# A minibinder against a YfiR family protein

The target is a YfiR family protein from Enterobacterales.

Target sequence: MSAASLPLRSEVHPAAADPVLAAGVRQTVAGIISYTRWPHLKGVPRLCVFRSATYAAALDGIDAGPDLWQAIPVADVNQALAEQCDALYFGQESQRQQLEAIGAYLPRPLLTIAEQAADCSAGSAFCLKFTDDRVGFSVNLDSLSRSGVRVHPDVLMLASAGSNRHG

Starting binder sequence: MSELERFYAETYERAEAMSDEELEEALEKARAILGNGDPASMILDVDSEDDLKKAFIMMALMYIRQDREEEEQQ

Structure prediction before any mutation:
């Protein structure tokens, strides 16, 4: 059995076609998860990825080493609630949908990442920001404090999307 | 130990020594400094070393408060 199943994904949303940003999303999510501690978690966290996300395909696995998460695609909030997620990655979900999913998980520890970076006020602890070639994020400290997980502050070294590639 | 790692460790130790009342006052002041009273102020876009240090302070205070709340549940 080869990895032939990966080459058969011929349908790509236009924004998901940017391989630099896709790699950036993968690296950023890996970084956030690597700094996160869940109470009582054994093994790798279950990362539920909403299919609406532009970069959902980037999160199917990690190229560089042992699995840092188990990726679980979900179509909507109802499916996410059925999956016992340790982390949620939101795509195009509305503020109400995000708050509904997060609220239903409490008090269960939950890491939340939203792909939209507009104002990070929809309940997620991390909201991605994009430039032409970099992925960063903002952090909502109120959301993080209520999440039940702990994230080491060194995660903030990854936050800037505006880092100059020239140095 | 890097300078930033040392800064965080010292900040955490200082927060750990606070009374409950001092801790809540420090959290209120940190929120005011981060956002000038703006409700969206707890959203961090870290663009400078000063922003990073302010964020380290806030996170240390939050985690000490969380530790104390967990101890009260025992």
């Amino acid at each position: 059995m080869s990895a032939a199943s990966l080459p058969l994904r011929s349908e790509v949303h236009p924004a998901a076609a940017d391989p630099v940003l896709a790699a950036g999303v993968r690296q950023t999510v890996a970084g956030i998860i690597s700094y996160t501690r869940w109470p009582h978690l054994k093994g790798v966290p279950r990362l539920c990825v909403f299919r609406s996300a532009t970069y959902a395909a980037a999160l199917d696995g990690i190229d560089a080493g042992p699995d840092l998460w188990q990726a679980i695609p979900v179509a909507d909030v109802n499916q996410a609630l059925a999956e016992q997620c340790d982390a949620l990655y939101f795509g195009q979900e509305s503020q109400r949908q995000q708050l509904e999913a997060i609220g239903a998980y409490l008090p269960r520890p939950l890491l939340t990442i939203a792909e939209q970076a507009a104002d990070c006020s929809a309940g997620s602890a991390f909201c991605l920001k994009f430039t032409d070639d970099r992925v960063g994020f903002s952090v909502n400290l109120d959301s993080l404090s209520r999440s039940g997980v702990r994230v080491h502050p060194d995660v903030l070294m990854l936050a800037s999307a505006g880092s100059n590639r020239h140095g | 130990m890097s300078e930033l790692e040392r800064f965080y460790a010292e900040t955490y130790e200082r927060a750990e020594a606070m009374s409950d009342e001092e801790l809540e006052e420090a959290l209120e002041k940190a929120r005011a400094i981060l956002g000038n009273g703006d409700p969206a102020s707890m959203i961090l876009d870290v663009d400078s070393e000063d922003d990073l240090k302010k964020a380290f302070i806030m996170m240390a205070l939050m985690y000490i408060r969380q530790d104390r709340e967990e101890e009260e549940q025992q």

All structures and outcomes here are computed rather than measured, with each swap's effect inferred from a predicted model of the complex.

## The binder's loop and its neighbours

With R31Q+L44I in the starting binder, our first reference, the complex is predicted to be about as stable as before. Q31 gives up the salt bridge to target D142, while binder D47 gains one to target K129. I44 keeps both the backbone hydrogen bond to target V139 and the contact with target L141, as suits an exchange of similar hydrophobic side chains. The reference stays.

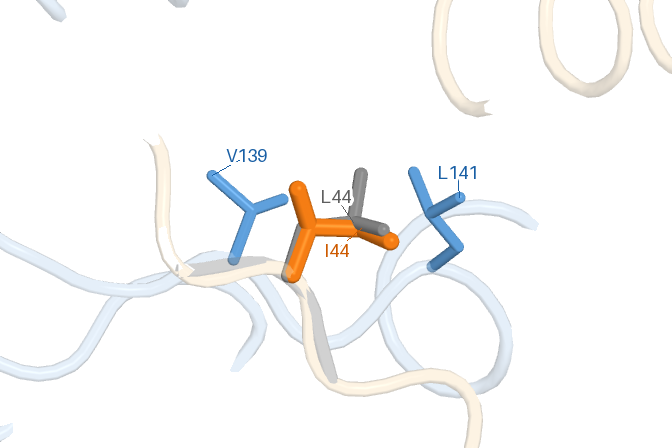
Binder swap L44I beside target V139 and L141, with the old side chain in gray, the new one in orange and target residues in blue. Here and below, any dashes link polar atoms that lie close in one sampled model; some don't hold up in repeat predictions, and the text doesn't count them.

Our model estimates that I43S+L52F diminishes binding. I43 rests against target C120 and N140, whereas the small, polar S43 only grazes that area, and binder L44 loses its contact with target L141. F52 meets target L156 just as leucine does. A loosened loop is a plausible cause, though the swaps are not separated. Neither is kept.

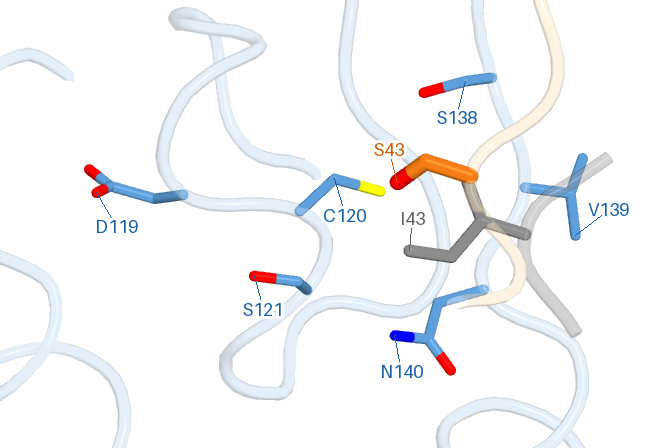
Binder swap I43S near target C120, S138, V139 and N140.

As a variant of the reference, D47S is predicted to bind about equally well. D47 has no steady partner in this model, and serine merely brushes target R165, so there seems little to lose or gain. The reference is unchanged.

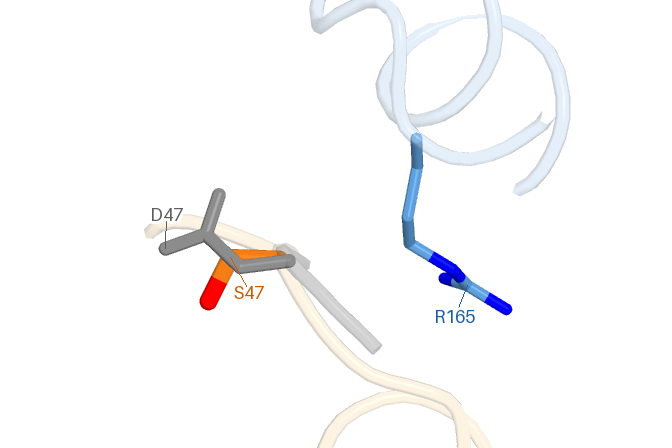
Binder swap D47S near target R165.

Introduced into the reference, V46L+M58F produces a predicted gain in binding. V46 reaches only target L156, but the longer leucine also meets target F137, V139 and A159. F58, on binder helix 3, keeps the contact with target L141. Nearby, binder D45 adds a backbone hydrogen bond to target K129, and binder D47 a salt bridge to it. Fuller coverage of a hydrophobic patch by L46 is a reasonable explanation, although F58 may contribute. This design becomes the reference.

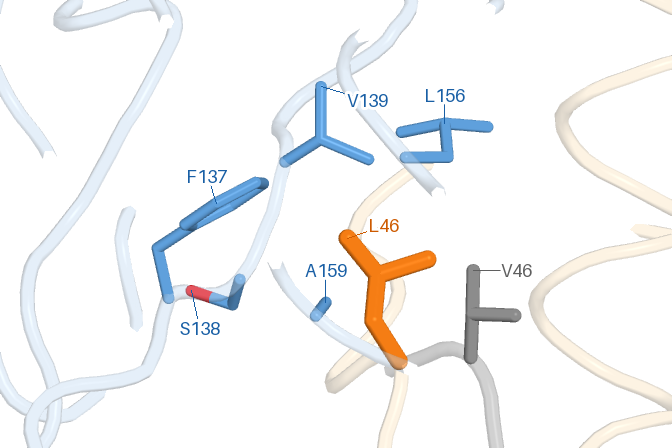
Binder swap V46L among target F137, V139, L156 and A159.

In a word, the prediction for P39D+I43L+Q66M is worse. Position 39 has no steady target contact either way, L43 trades target S121 for S138, and M66 settles against target R150. These contacts do not explain the decline. Losing proline's rigidity or isoleucine's branch near the backbone might change the loop's shape, but that is conjecture. The reference stands.

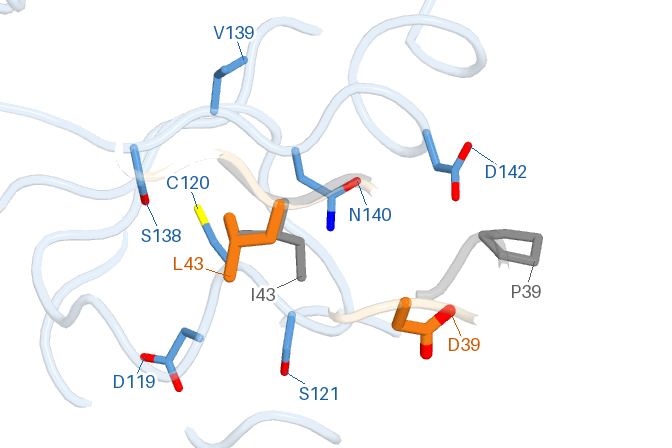
Binder swaps I43L and P39D, with target C120, S121, S138, N140 and D142.

If the binder acquires L44Y+A60I, the complex is expected to be less stable. Y44 retains the backbone bond to target V139 and the contact with target L141, and I60 adds a contact with target P153. Binder D45, however, loses its backbone bond to target K129. Either larger side chain could be straining the fit, and both are dropped.

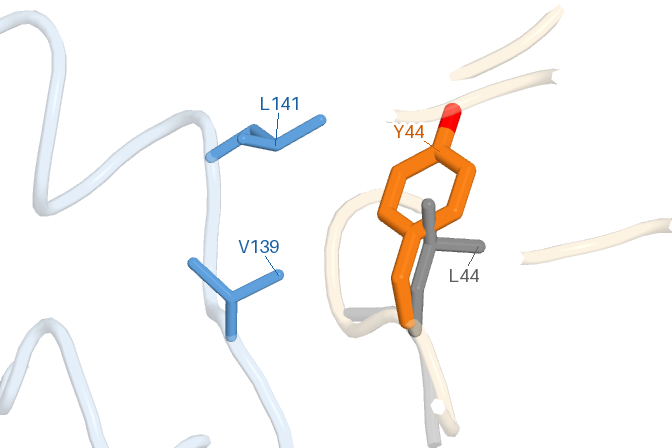
Binder swap L44Y beside target V139 and L141.

By our model's estimate, M42A+L44Y+M59I weakens binding. Binder positions 42 and 44 lose their backbone hydrogen bonds to target L141 and V139, and their neighbours 43, 45 and 46 each give up a contact. On helix 3, I59 no longer reaches target L156. Y44 keeps its backbone bond in the previous design, so tyrosine alone does not seem to force this break. The combination appears to peel the loop away, and it is set aside.

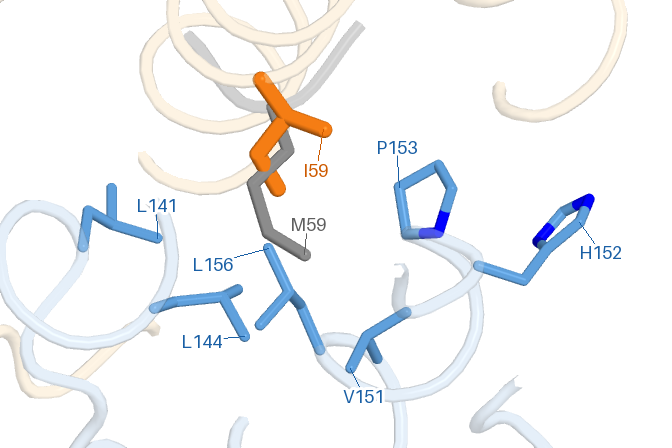
Binder swap M59I among target L141, L144, V151, P153 and L156.

The L34F+L44R+D45E variant is predicted to be a weaker binder than the reference. The contacts offer no clear reason: R44 and E45 preserve their predecessors' interactions with target V139, L141 and K129, and F34 makes firmer contact with target L141. A charged arginine may be uncomfortable against that hydrophobic residue, but no swap is isolated. None carries forward.

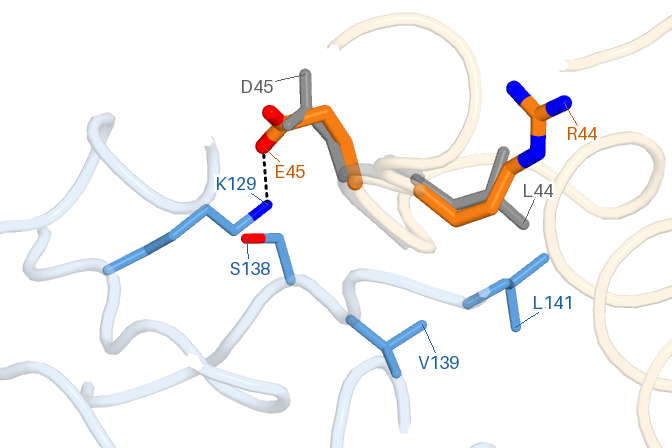
Binder swaps L44R and D45E, with target K129, S138, V139 and L141.

## Helix 3 and the target's hydrophobic pocket

Placed in the reference, M59F yields a predicted gain in binding. Methionine touches target L141, P153 and L156, and the phenylalanine ring keeps these while extending to target L144, V151 and V155. Binder helix 1 also rearranges its contacts around target P153 and M157. As the only swap, M59F earns the credit, probably because a broad, rigid ring fills this nonpolar pocket better than a slender, flexible chain. It joins the reference.

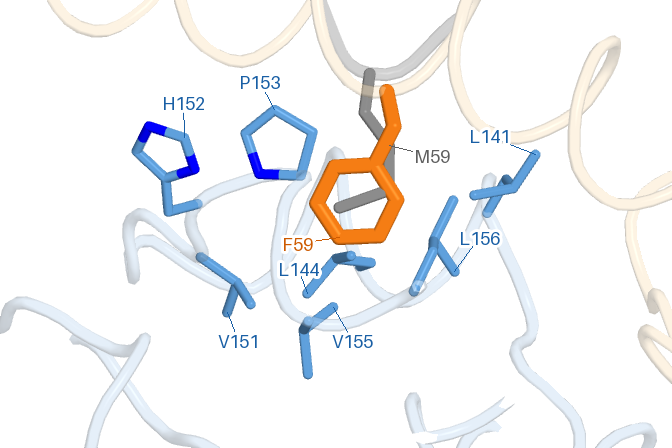
Binder swap M59F among target L141, L144, V151, P153, V155 and L156.

The short verdict on L34I+Y63Q is a much worse prediction. Y63 hydrogen-bonds to target R150 and lies along the target stretch from R150 to P153, which glutamine only skims. Binder Y12 and A60 also lose target P153, while I34 gains contact with target L141. Glutamine can hydrogen-bond but offers no broad aromatic face, so losing the ring is the likelier cause, though it is not tested alone. The reference is retained.

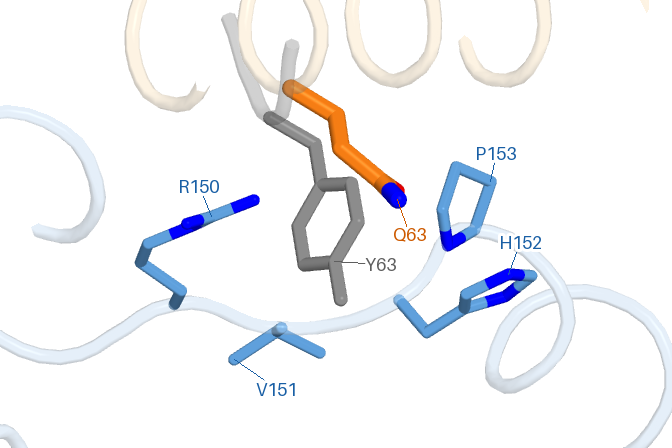
Binder swap Y63Q along target R150, V151, H152 and P153.

## The target's K129

Assuming the current reference acquires D47S, the modelled complex remains about as stable. This time D47 has a salt bridge to target K129, which serine cannot make. The bridge seems dispensable, perhaps because water competes for charges at a surface. The reference keeps D47.

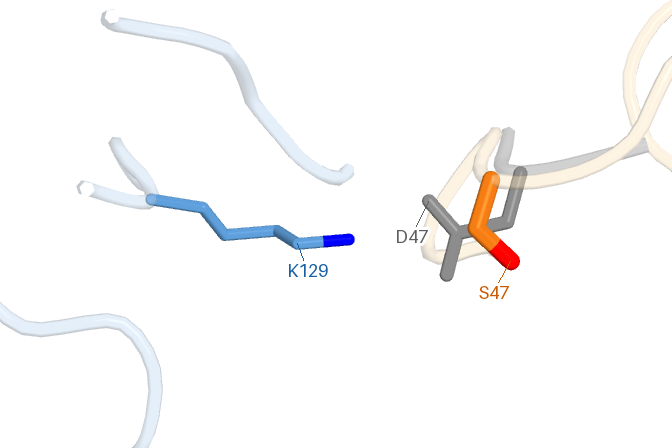
Binder swap D47S beside target K129.

## Helices 1 and 3, from the target's R150 to M157

Our model estimates that Y8F+F58L+D67E boosts binding. Without the hydroxyl, F8 touches target L156 as well as M157, and binder L4 and L52 regain contact with those target residues, M157 and L156 respectively. L58 still meets target L141, and E67 preserves the salt bridge to target R150. Binder R31 loses its bridge to target D142. A snugger hydrophobic cluster around F8 could account for the gain, but credit belongs to the set. All these swaps enter the reference.

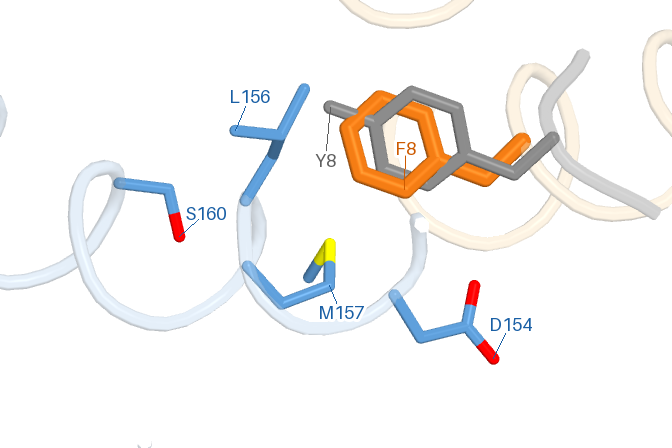
Binder swap Y8F near target D154, L156, M157 and S160.

As a variant of this reference, S2T+E3P+A60T is predicted to be about as effective a binder. Positions 2 and 3, at the binder's N-terminus, have no steady target contact before or after. T60 leans on target P153 as alanine does, suggesting room for a slightly larger side chain. The reference holds.

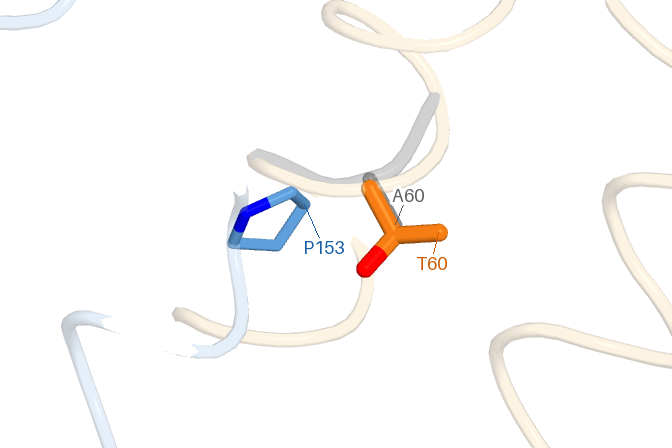
Binder swap A60T beside target P153.

Introducing F8Y+D45A+E67R brings a predicted loss in binding. Y8 loses target L156, and the neighbouring contacts of binder L4, E5 and L52 disappear. A45 makes a backbone hydrogen bond to target K129 but forfeits the salt bridge. R67 replaces the bridge to target R150 with a meeting of like charges. Any of these could hurt, and the swaps are discarded together.

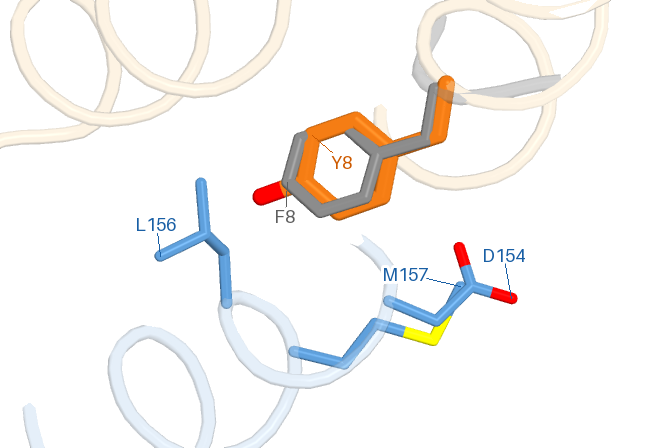
Binder swap F8Y near target D154, L156 and M157.

Summed up in a word, the prediction for A60T+Q66E is neutral. T60 again keeps target P153. E66 lets go of target S145 and forms a salt bridge with target R150, but binder E67 loses its own bridge to that arginine. The interaction apparently just moves between neighbours, and the reference is left as it is.

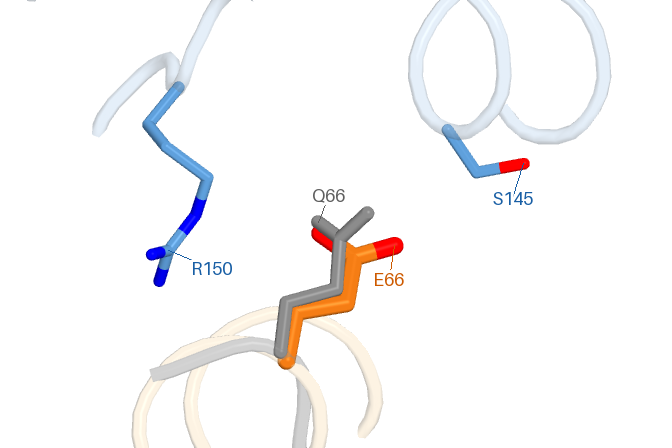
Binder swap Q66E beside target S145 and R150.

With F59L+A60T in the binder, the complex is predicted to be less stable. L59 holds on to target P153 and L156 but withdraws from target L141, L144, V151, H152 and V155. T60 keeps its usual contact and appears in both of the recent neutral designs, so F59L is the probable cause. Like methionine, leucine seems to fill the pocket less well than the ring. Neither swap is adopted.

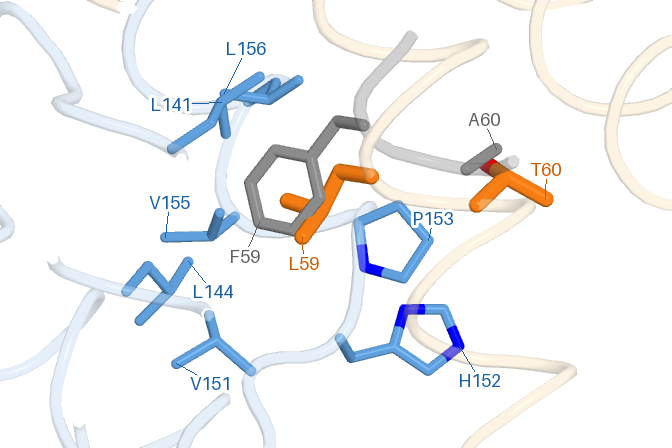
Binder swaps F59L and A60T, with target L141, L144, V151, P153 and L156.

## The whole interface

The best design is the reference reached with Y8F+F58L+D67E. Relative to the start, it carries Y8F+V46L+M58L+M59F+D67E. Its predicted binding is far better than the starting binder's, and its interface is modelled with confidence.

Final binder sequence: MSELERFFAETYERAEAMSDEELEEALEKARAILGNGDPASMILDLDSEDDLKKAFILFALMYIRQEREEEEQQ

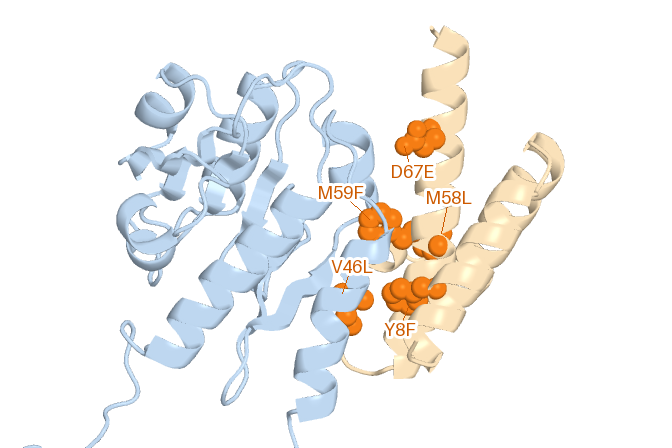
The final complex, with the target in pale blue, the binder in pale orange and side chains that differ from the start as orange spheres.

The predictions favor thorough hydrophobic coverage of this target. The clearest case is binder position 59, where phenylalanine fills the pocket lined by target L141, L144, V151, P153, V155 and L156. They also favor tyrosine at binder 63, along target V151 to P153, leucine at 46, reaching target F137 and A159, and phenylalanine at 8, against target L156 and M157, although these rest on combined swaps. Binder 58 meets target L141 whether it is methionine, phenylalanine or leucine.

In the binder's loop, the favored designs keep M42, I43 and an aliphatic residue at 44, with backbone hydrogen bonds to target L141 and V139. Around the edge, they keep acidic residues at binder 45 and 67, facing target K129 and R150. The salt bridge from binder 47 looks optional, and an extra acid at 66 brings no predicted benefit.

The predictions argue against smaller side chains at binder 59 and, less directly, at 42, 43 and 63. Tyrosine or arginine at 44, and a positive charge facing target R150, are also best avoided, since they appear only in designs predicted to bind less well.